A helix with small side chains offers a binder little to grip, and an exposed β-strand offers hydrogen bonds only to a backbone that lines up with it. The site studied here, on a pilus assembly protein from Microbacterium paludicola, posed both problems side by side. The binder was a nanobody of 119 residues. Nothing was measured at the bench: all structures and outcomes came from computational prediction.

The target sequence was: MFFLVVLTILQAAVYLHGYNLAQAAAAVAVEETRLYDGGTGDGYAAASSTAAKSGGMLNNISVNVSRSATQVSATVTGDVPLLVPGMNLTVTGTASGPVERWVD

The starting nanobody was: QVQLQESGGGLVQAGGSLRLSCAASGTLVSINEMGWYRQAPGKQREWVAGISPEGIIGYADFVKGRFTISRDNAKNTVFLQMNSLKPEDTAVYYCNRLLVRGRRPRSPWGKGTQVTVSS

A model of the two together, with the target as the first chain:
């Protein structure tokens, strides 16, 4: 009983940390891609660099970045380690923002 | 001097598949963030897919699950498997290295490989 409660708390902490990393990576992707002359490859590179800083916390990381004339969006997914055997937990970070533009 | 040689392009009918290869020399694909780009006539070069040293893979939105990037570190080669090809995929495809600040790859662009998808 007591050990399972401790493991559950630790698993929740690992999940939240992984979620925060995925969100941070998505946010960075959007910030790079939204620049006036930014491209989706720039966002991908920024997100992958940020996610790599996890030290292996996230596995099977995938990055999708899109840019339209007015909006940028990014999705970062990854699996967090399970402390309790049985299943992988997947976190998803998402972000969006307007494309940077000249003053009207 | 880093050199990148693209191959595997050709003419295919819509719905077909091609596998592009990017052979690198002068650097290792395993330590670089590698990417595929494409350029259609009269359009700007656009990013298609990337793979990082850590194996983090990304795709542009228009890929929609049709392309798969991979690499073979022993052959120092990056691949792009393109399935369910559409006429709008017609372009010259290039590979290059990405930087973290990534708007301009460090290496000179190669000749590219032409992919033509007929309807």

Residues are numbered sequentially along each chain, without an antibody scheme. In the starting model, the nanobody's CDR2 loop did much of the work. Its residues 50, 51, 52 and 56 made backbone hydrogen bonds to the target's helical Tyr44, while Ile57 and Tyr59 paired with the backbone of the target's strand at Val63. Binder Trp47 and Leu98 also packed on that tyrosine. Each round altered the best binder so far, called the reference, and was judged against it.

Round 1 combined G50R in CDR2 with R101F in CDR3. Upon these substitutions, the complex was predicted to form far less readily. Gly50 had made a backbone hydrogen bond to target Tyr44, whereas Arg101 had only grazed target Asp42. The variant had no reliable pose. A long, charged arginine may not have fitted where glycine sat, but the two effects could not be separated.

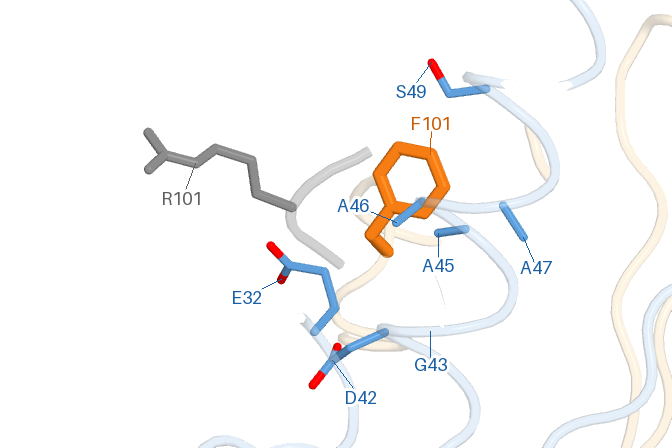
R101F near target Glu32, Asp42 and Ala46, with the old side chain in gray, the new one in orange and target residues in blue. In every panel, a dashed line is a polar contact in that particular model; only those that persist from model to model count as bonds in the text.

In round 2, I57P and G58S left the nanobody a much weaker predicted binder. Ile57 had paired with the backbone of target Val63, and Gly58 had lain lightly against target Tyr44 and Val63. The model could no longer place the binder with confidence. Proline lacks an amide hydrogen and suits strand pairing poorly, though the serine may also have contributed.

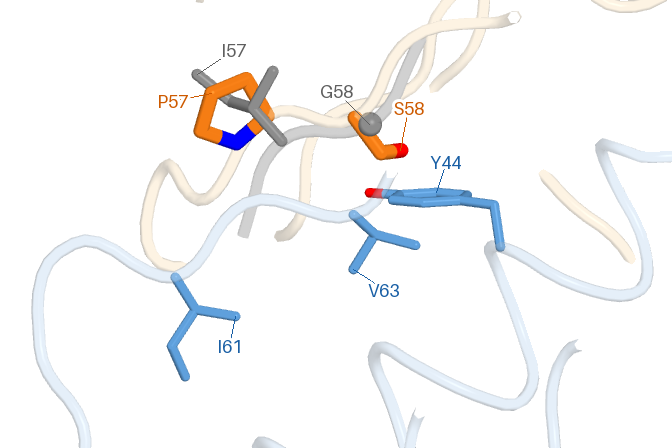
I57P and G58S beside target Tyr44, Ile61 and Val63.

Round 3 tested Y59Q alone, and predicted binding went up. Tyr59 had formed a backbone hydrogen bond with target Val63; glutamine kept it and added one with target Val65. Because these bonds join main-chain atoms, the side chain presumably acted indirectly, perhaps by letting the strands settle together. Y59Q was carried forward in the new reference.

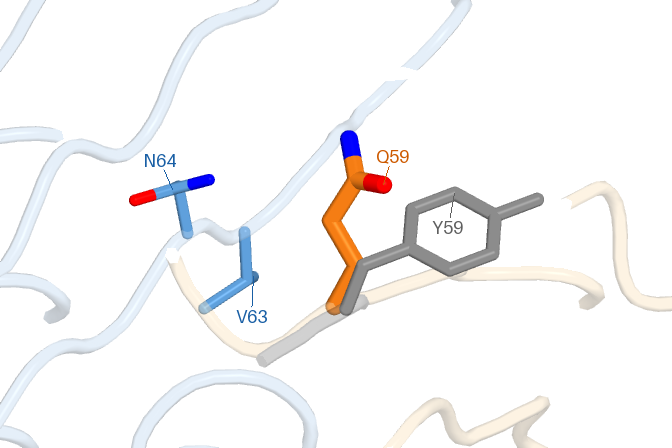
Y59Q next to target Val63 and Asn64.

The round 4 binder, with E54D and G58S, greatly underperformed the reference in the prediction. Glu54 had packed on target Ala52, and aspartate offers the same charge with less reach. No dependable pose emerged to show what became of that contact. G58S had now appeared in two large losses, which raised suspicion without isolating it.

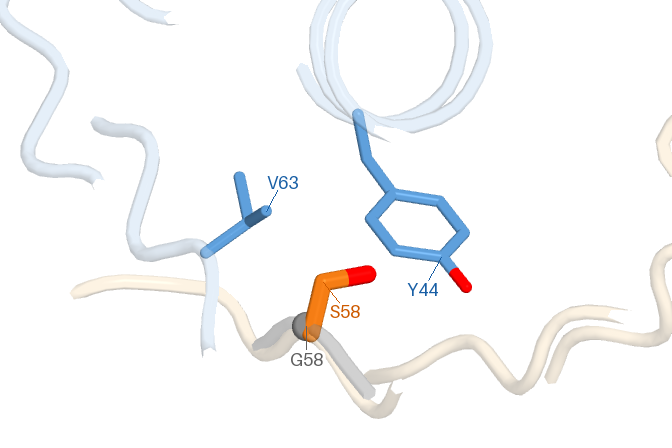
G58S beside target Tyr44 and Val63.

Round 5 introduced I51W and S52Y, and this variant was expected to bind far less strongly. Both positions kept their backbone hydrogen bonds to target Tyr44, and the new tyrosine packed on target Ser48 and Ser49. Elsewhere, however, binder Glu33 lost its hydrogen bond to target Ser48, Glu54 left target Ala52, and Gln59 lost its bond to target Val65. The two large rings probably displaced the loop, gaining local contact at the expense of the wider fit.

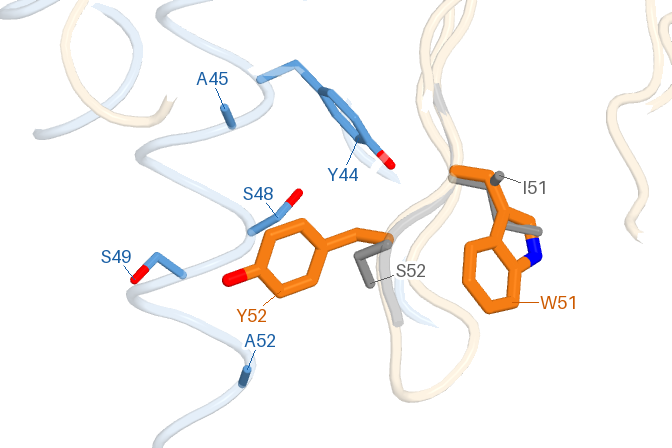
I51W and S52Y near target Tyr44, Ser48 and Ser49.

According to the structural model, I57L and R101F in round 6 left binding about the same. Leucine preserved the backbone pairing with target Val63. In the reference, Arg101 packed on target Leu35 and formed a salt bridge with target Asp37; phenylalanine packed on target Val28 and Ala46 instead. Nonpolar contact may have compensated for the lost charge pair. The reference was kept, and the result cast suspicion on G50R for the loss in round 1.

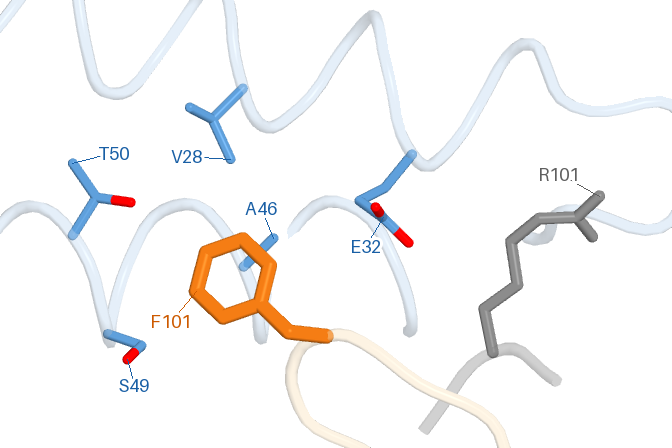
R101F among target Val28, Glu32 and Ala46.

Upon I56Y in round 7, the modelled complex formed less readily. Like isoleucine, tyrosine made a backbone hydrogen bond to target Tyr44 and packed on target Ser48, Ala51, Ala52 and Ile61. Binder Ile57 even gained contacts with target Ile61 and Ser62, and Arg101 gained a salt bridge with target Glu32, although Gly50 lost its bond to target Tyr44. The contacts did not clearly explain the decline; a rigid ring may have fitted less comfortably between helix and strand.

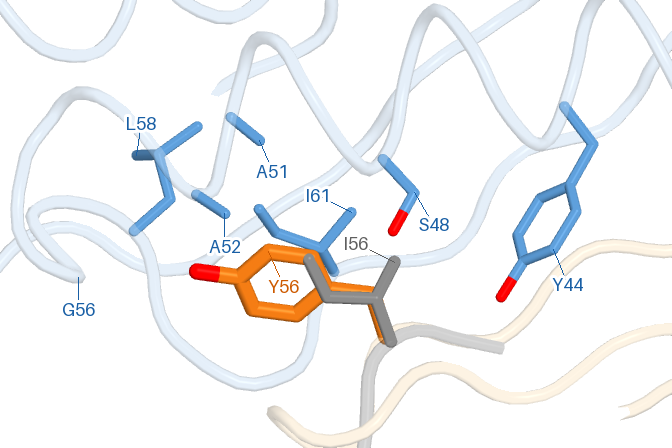
I56Y among target Tyr44, Ser48, Ala51, Ala52 and Ile61.

Round 8 paired G58L with R101L, which left a far weaker binder by prediction. No trustworthy pose was found. Leucine at 101 could not reproduce arginine's salt bridge to target Asp37, but round 6 had suggested that this bridge was dispensable. The likelier culprit was the side chain added at 58, close to target Tyr44 and Val63.

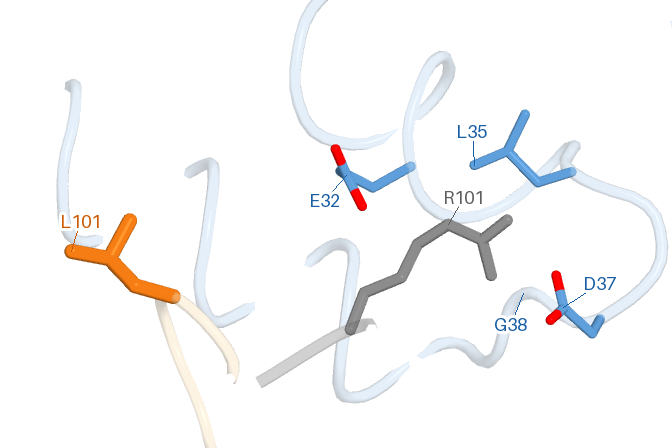
R101L near target Glu32, Leu35 and Asp37.

With I57V and G58M in round 9, computed binding went down. Methionine packed on target Tyr44, Val63, Asn64 and Val65, and binder Leu98 gained contact with target Ala45. Yet Val57 lost the backbone pairing with target Val63, Ile56 slipped off target Ala51 and Ala52, and Glu33 lost its bond to target Ser48. The flexible methionine seemingly found room by pushing its neighbors out of place.

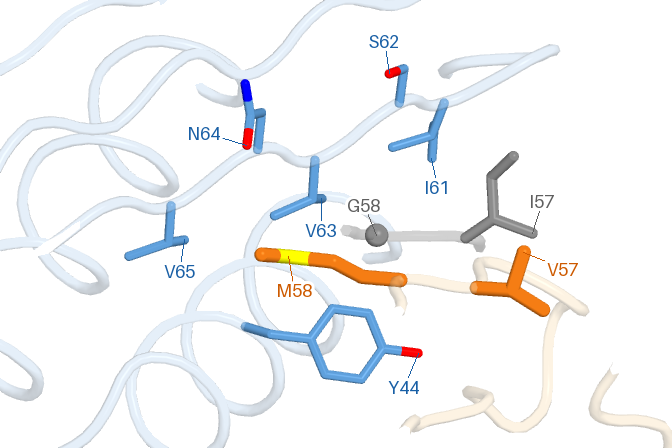
I57V and G58M beside target Tyr44 and the stretch from Ile61 to Val65.

In round 10, the binder with G58S and L98I fell far short of the reference in the model. Leu98, in CDR3, had packed on target Gly41 and Tyr44, and isoleucine moves the side chain's branch closer to the backbone. The binder's placement became too uncertain to read new contacts. Serine at 58 had now accompanied this outcome with three different partners, making it the probable cause.

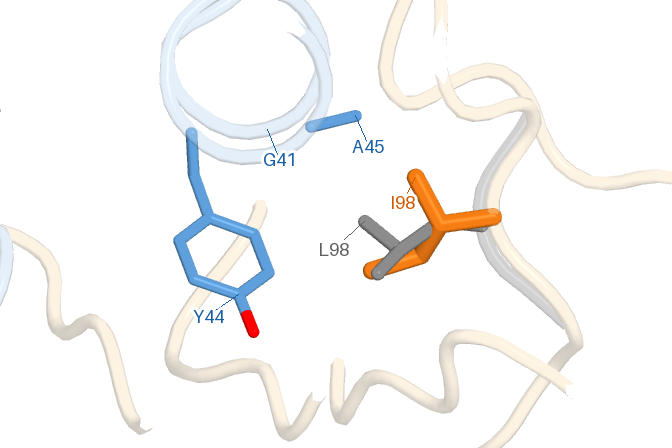
L98I near target Gly41, Tyr44 and Ala45.

The round 11 variant, carrying I57T and V100L, was predicted to bind more strongly. Threonine kept the backbone bond with target Val63 and added one with target Ile61. Val100 had made no lasting contact, and leucine only brushed target Asp42 and Ala45. Threonine is well suited to strands, and the longer pairing was a plausible source of the gain, though neither substitution was tested alone. Both joined Y59Q in the new reference.

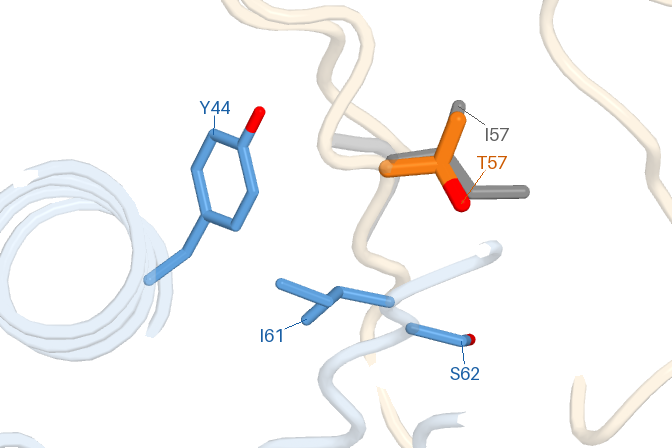
I57T beside target Tyr44, Ile61 and Ser62.

According to the model, I56F and G58Y in round 12 decreased binding. The nanobody adopted a different pose. Phe56 packed on target Lys53, abandoning the patch that isoleucine had filled, while Tyr58 lay on target Ser48, Ser49 and Ala52. The original arrangement apparently could not hold both rings, and the alternative was a poorer one.

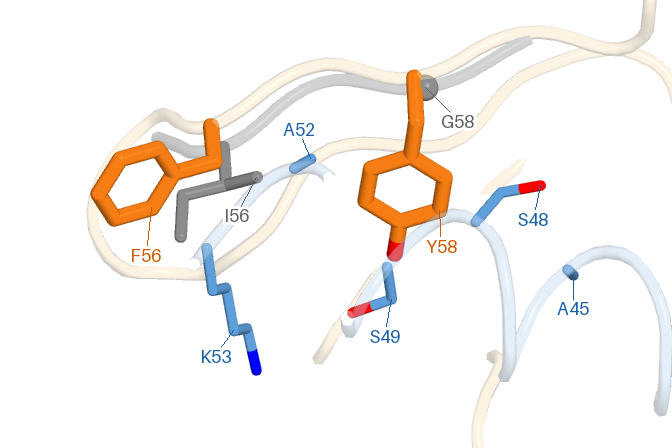
I56F and G58Y near target Ser48, Ser49, Ala52 and Lys53.

Upon Q59Y and L98I in round 13, the complex was expected to form less readily. The restored tyrosine kept both backbone bonds, to target Val63 and Val65, so the second did not strictly require glutamine. Ile98 still packed on target Tyr44 but lost leucine's contact with target Ala45. Either substitution could have been responsible, although the direction agreed with the preference for glutamine in round 3.

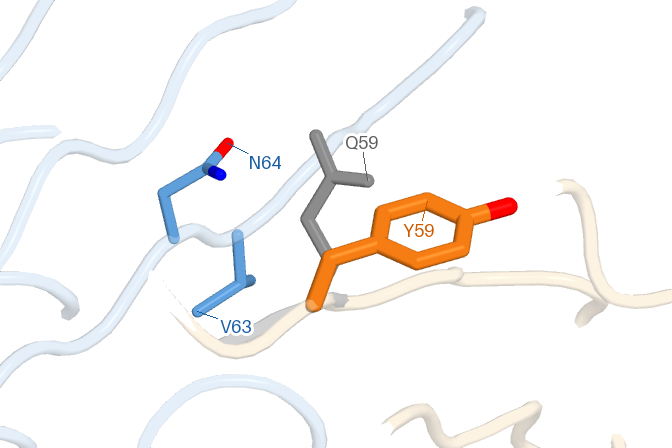
Q59Y next to target Val63 and Asn64.

In round 14, I56F and L98F made the nanobody a far weaker predicted binder. The model gave it no convincing pose. Ile56 and Leu98 had both packed against the target's helix, the first around Ser48 and Ala52 and the second on Tyr44 and Ala45. Replacing both with rings may have overfilled these contacts, in line with the earlier aromatic variants at 56.

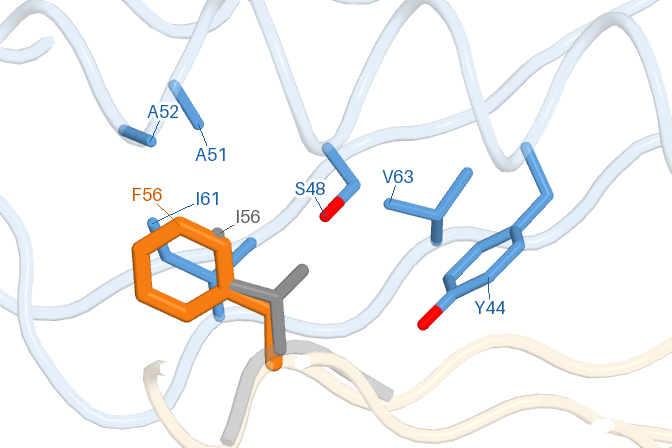
I56F among target Tyr44, Ser48, Ala51, Ala52 and Ile61.

Round 15 tested L99I in CDR3, and modelled binding dropped. Both leucine and isoleucine made only glancing contact with target Asp42, so the interface offered no explanation. The shifted branch might have changed the loop's preferred shape.

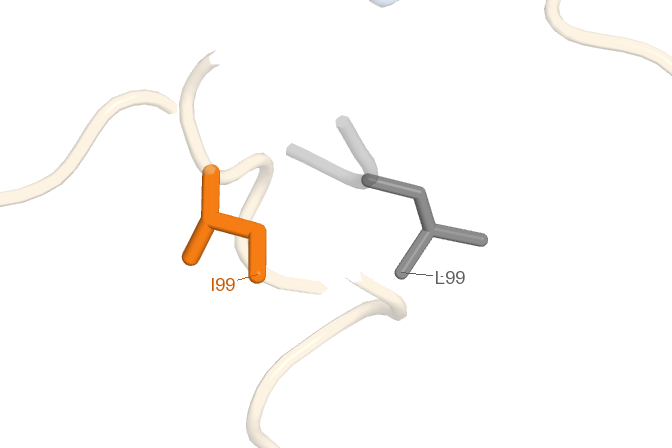
L99I, with no target residue close enough to be drawn.

The round 16 binder, with I56T and L98I, roughly matched the reference in predicted binding. Threonine retained the backbone bond to target Tyr44 and the packing on target Ser48 and Ile61, but no longer reached target Ala51 or Ala52. Ile98 again gave up target Ala45. Meanwhile, binder Glu33 gained a hydrogen bond and packing with target Tyr44, which may have offset those losses. The reference stood.

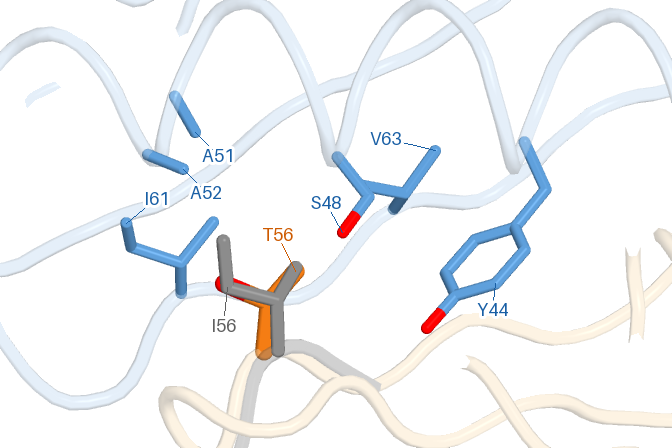
I56T among target Tyr44, Ser48, Ala51, Ala52 and Ile61.

Round 17 brought E54F and G58E, a variant computed to bind much less strongly. Glu54 had rested on target Ala52, but no credible pose remained to show whether phenylalanine could do so. Glutamate at 58 would have put both bulk and charge beside target Tyr44 and Val63. Given the earlier results at 58, this round said little about position 54.

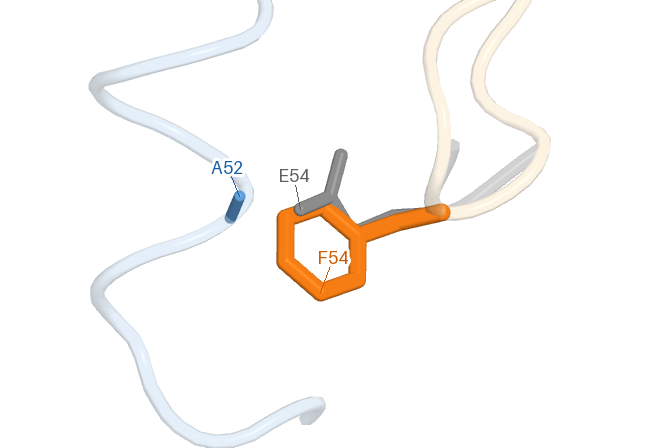
E54F near target Ala52.

In round 18, the structural model indicated that E33M in CDR1 left binding essentially unaffected. In this reference, Glu33 only skimmed target Ala45 and Ser48, whereas methionine packed on Ala45. Binder Ser52 gained a hydrogen bond to target Ser48, and Arg101 a salt bridge with target Asp42. These additions brought no clear benefit, so the substitution was not kept.

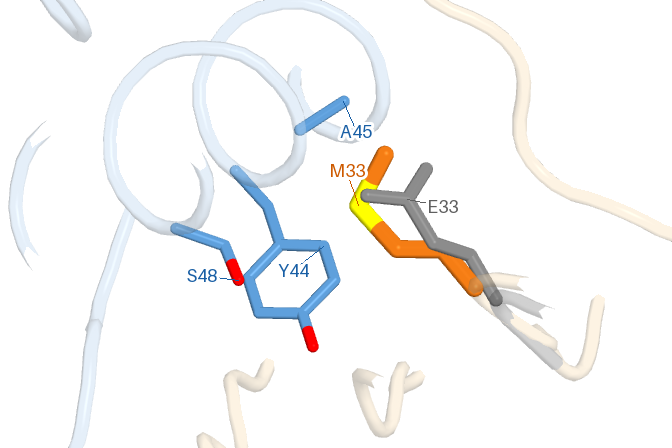
E33M near target Tyr44, Ala45 and Ser48.

Upon L98G in round 19, the complex was predicted to form far less readily. Leucine had packed on target Tyr44 and Ala45, while glycine held no stable contact. Binder Arg101 also lost its salt bridge with target Asp37. This single substitution suggested that a side chain at 98 both covers the helix and steadies CDR3.

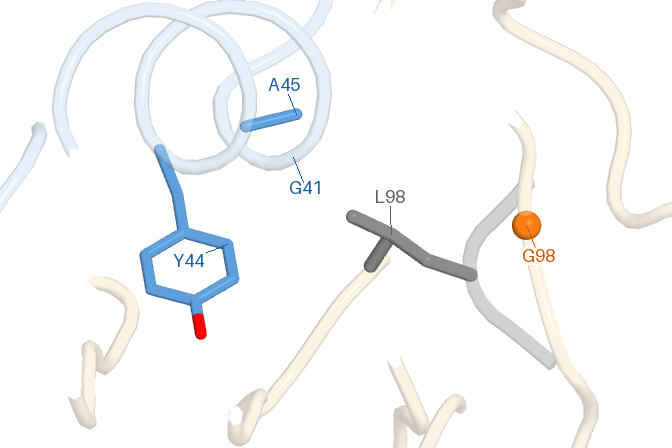
L98G near target Gly41, Tyr44 and Ala45.

The best design overall was the round 11 reference, carrying I57T, Y59Q and V100L. Its predicted binding was far better than that of the starting nanobody, although the modelled interface was only moderately confident.

Its sequence was: QVQLQESGGGLVQAGGSLRLSCAASGTLVSINEMGWYRQAPGKQREWVAGISPEGITGQADFVKGRFTISRDNAKNTVFLQMNSLKPEDTAVYYCNRLLLRGRRPRSPWGKGTQVTVSS

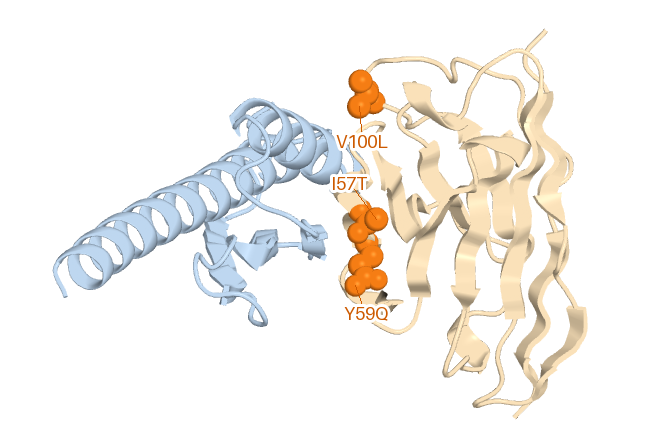
The final complex, with the target in pale blue, the binder in pale orange and the side chains that differ from the start as orange spheres.

For this target, the predictions favor a binder that surrounds the helical Tyr44 while pairing with the neighboring strand. In the final model, binder Thr57, Gln59 and Asp61 made backbone hydrogen bonds along target Ile61, Val63 and Val65. Threonine at 57, gained together with leucine at 100, and glutamine at 59 were the preferred residues there. Binder Ile51, Ser52 and Ile56 made backbone bonds to target Tyr44, while Trp47 and Leu98 packed on it.

The predictions also favor a medium aliphatic side chain at binder position 98, leucine at 99, and a compact branched residue such as isoleucine or threonine at 56. Position 33 accepted methionine, and Arg101 appeared replaceable despite its final salt bridges to target Glu32 and Asp37. Glycine looks safest at 58, since every variant that replaced it fared worse, though always alongside another substitution. The changes to avoid are rings at 56, glycine at 98 and, on evidence from paired substitutions only, proline at 57 and bulky residues at 50 to 52.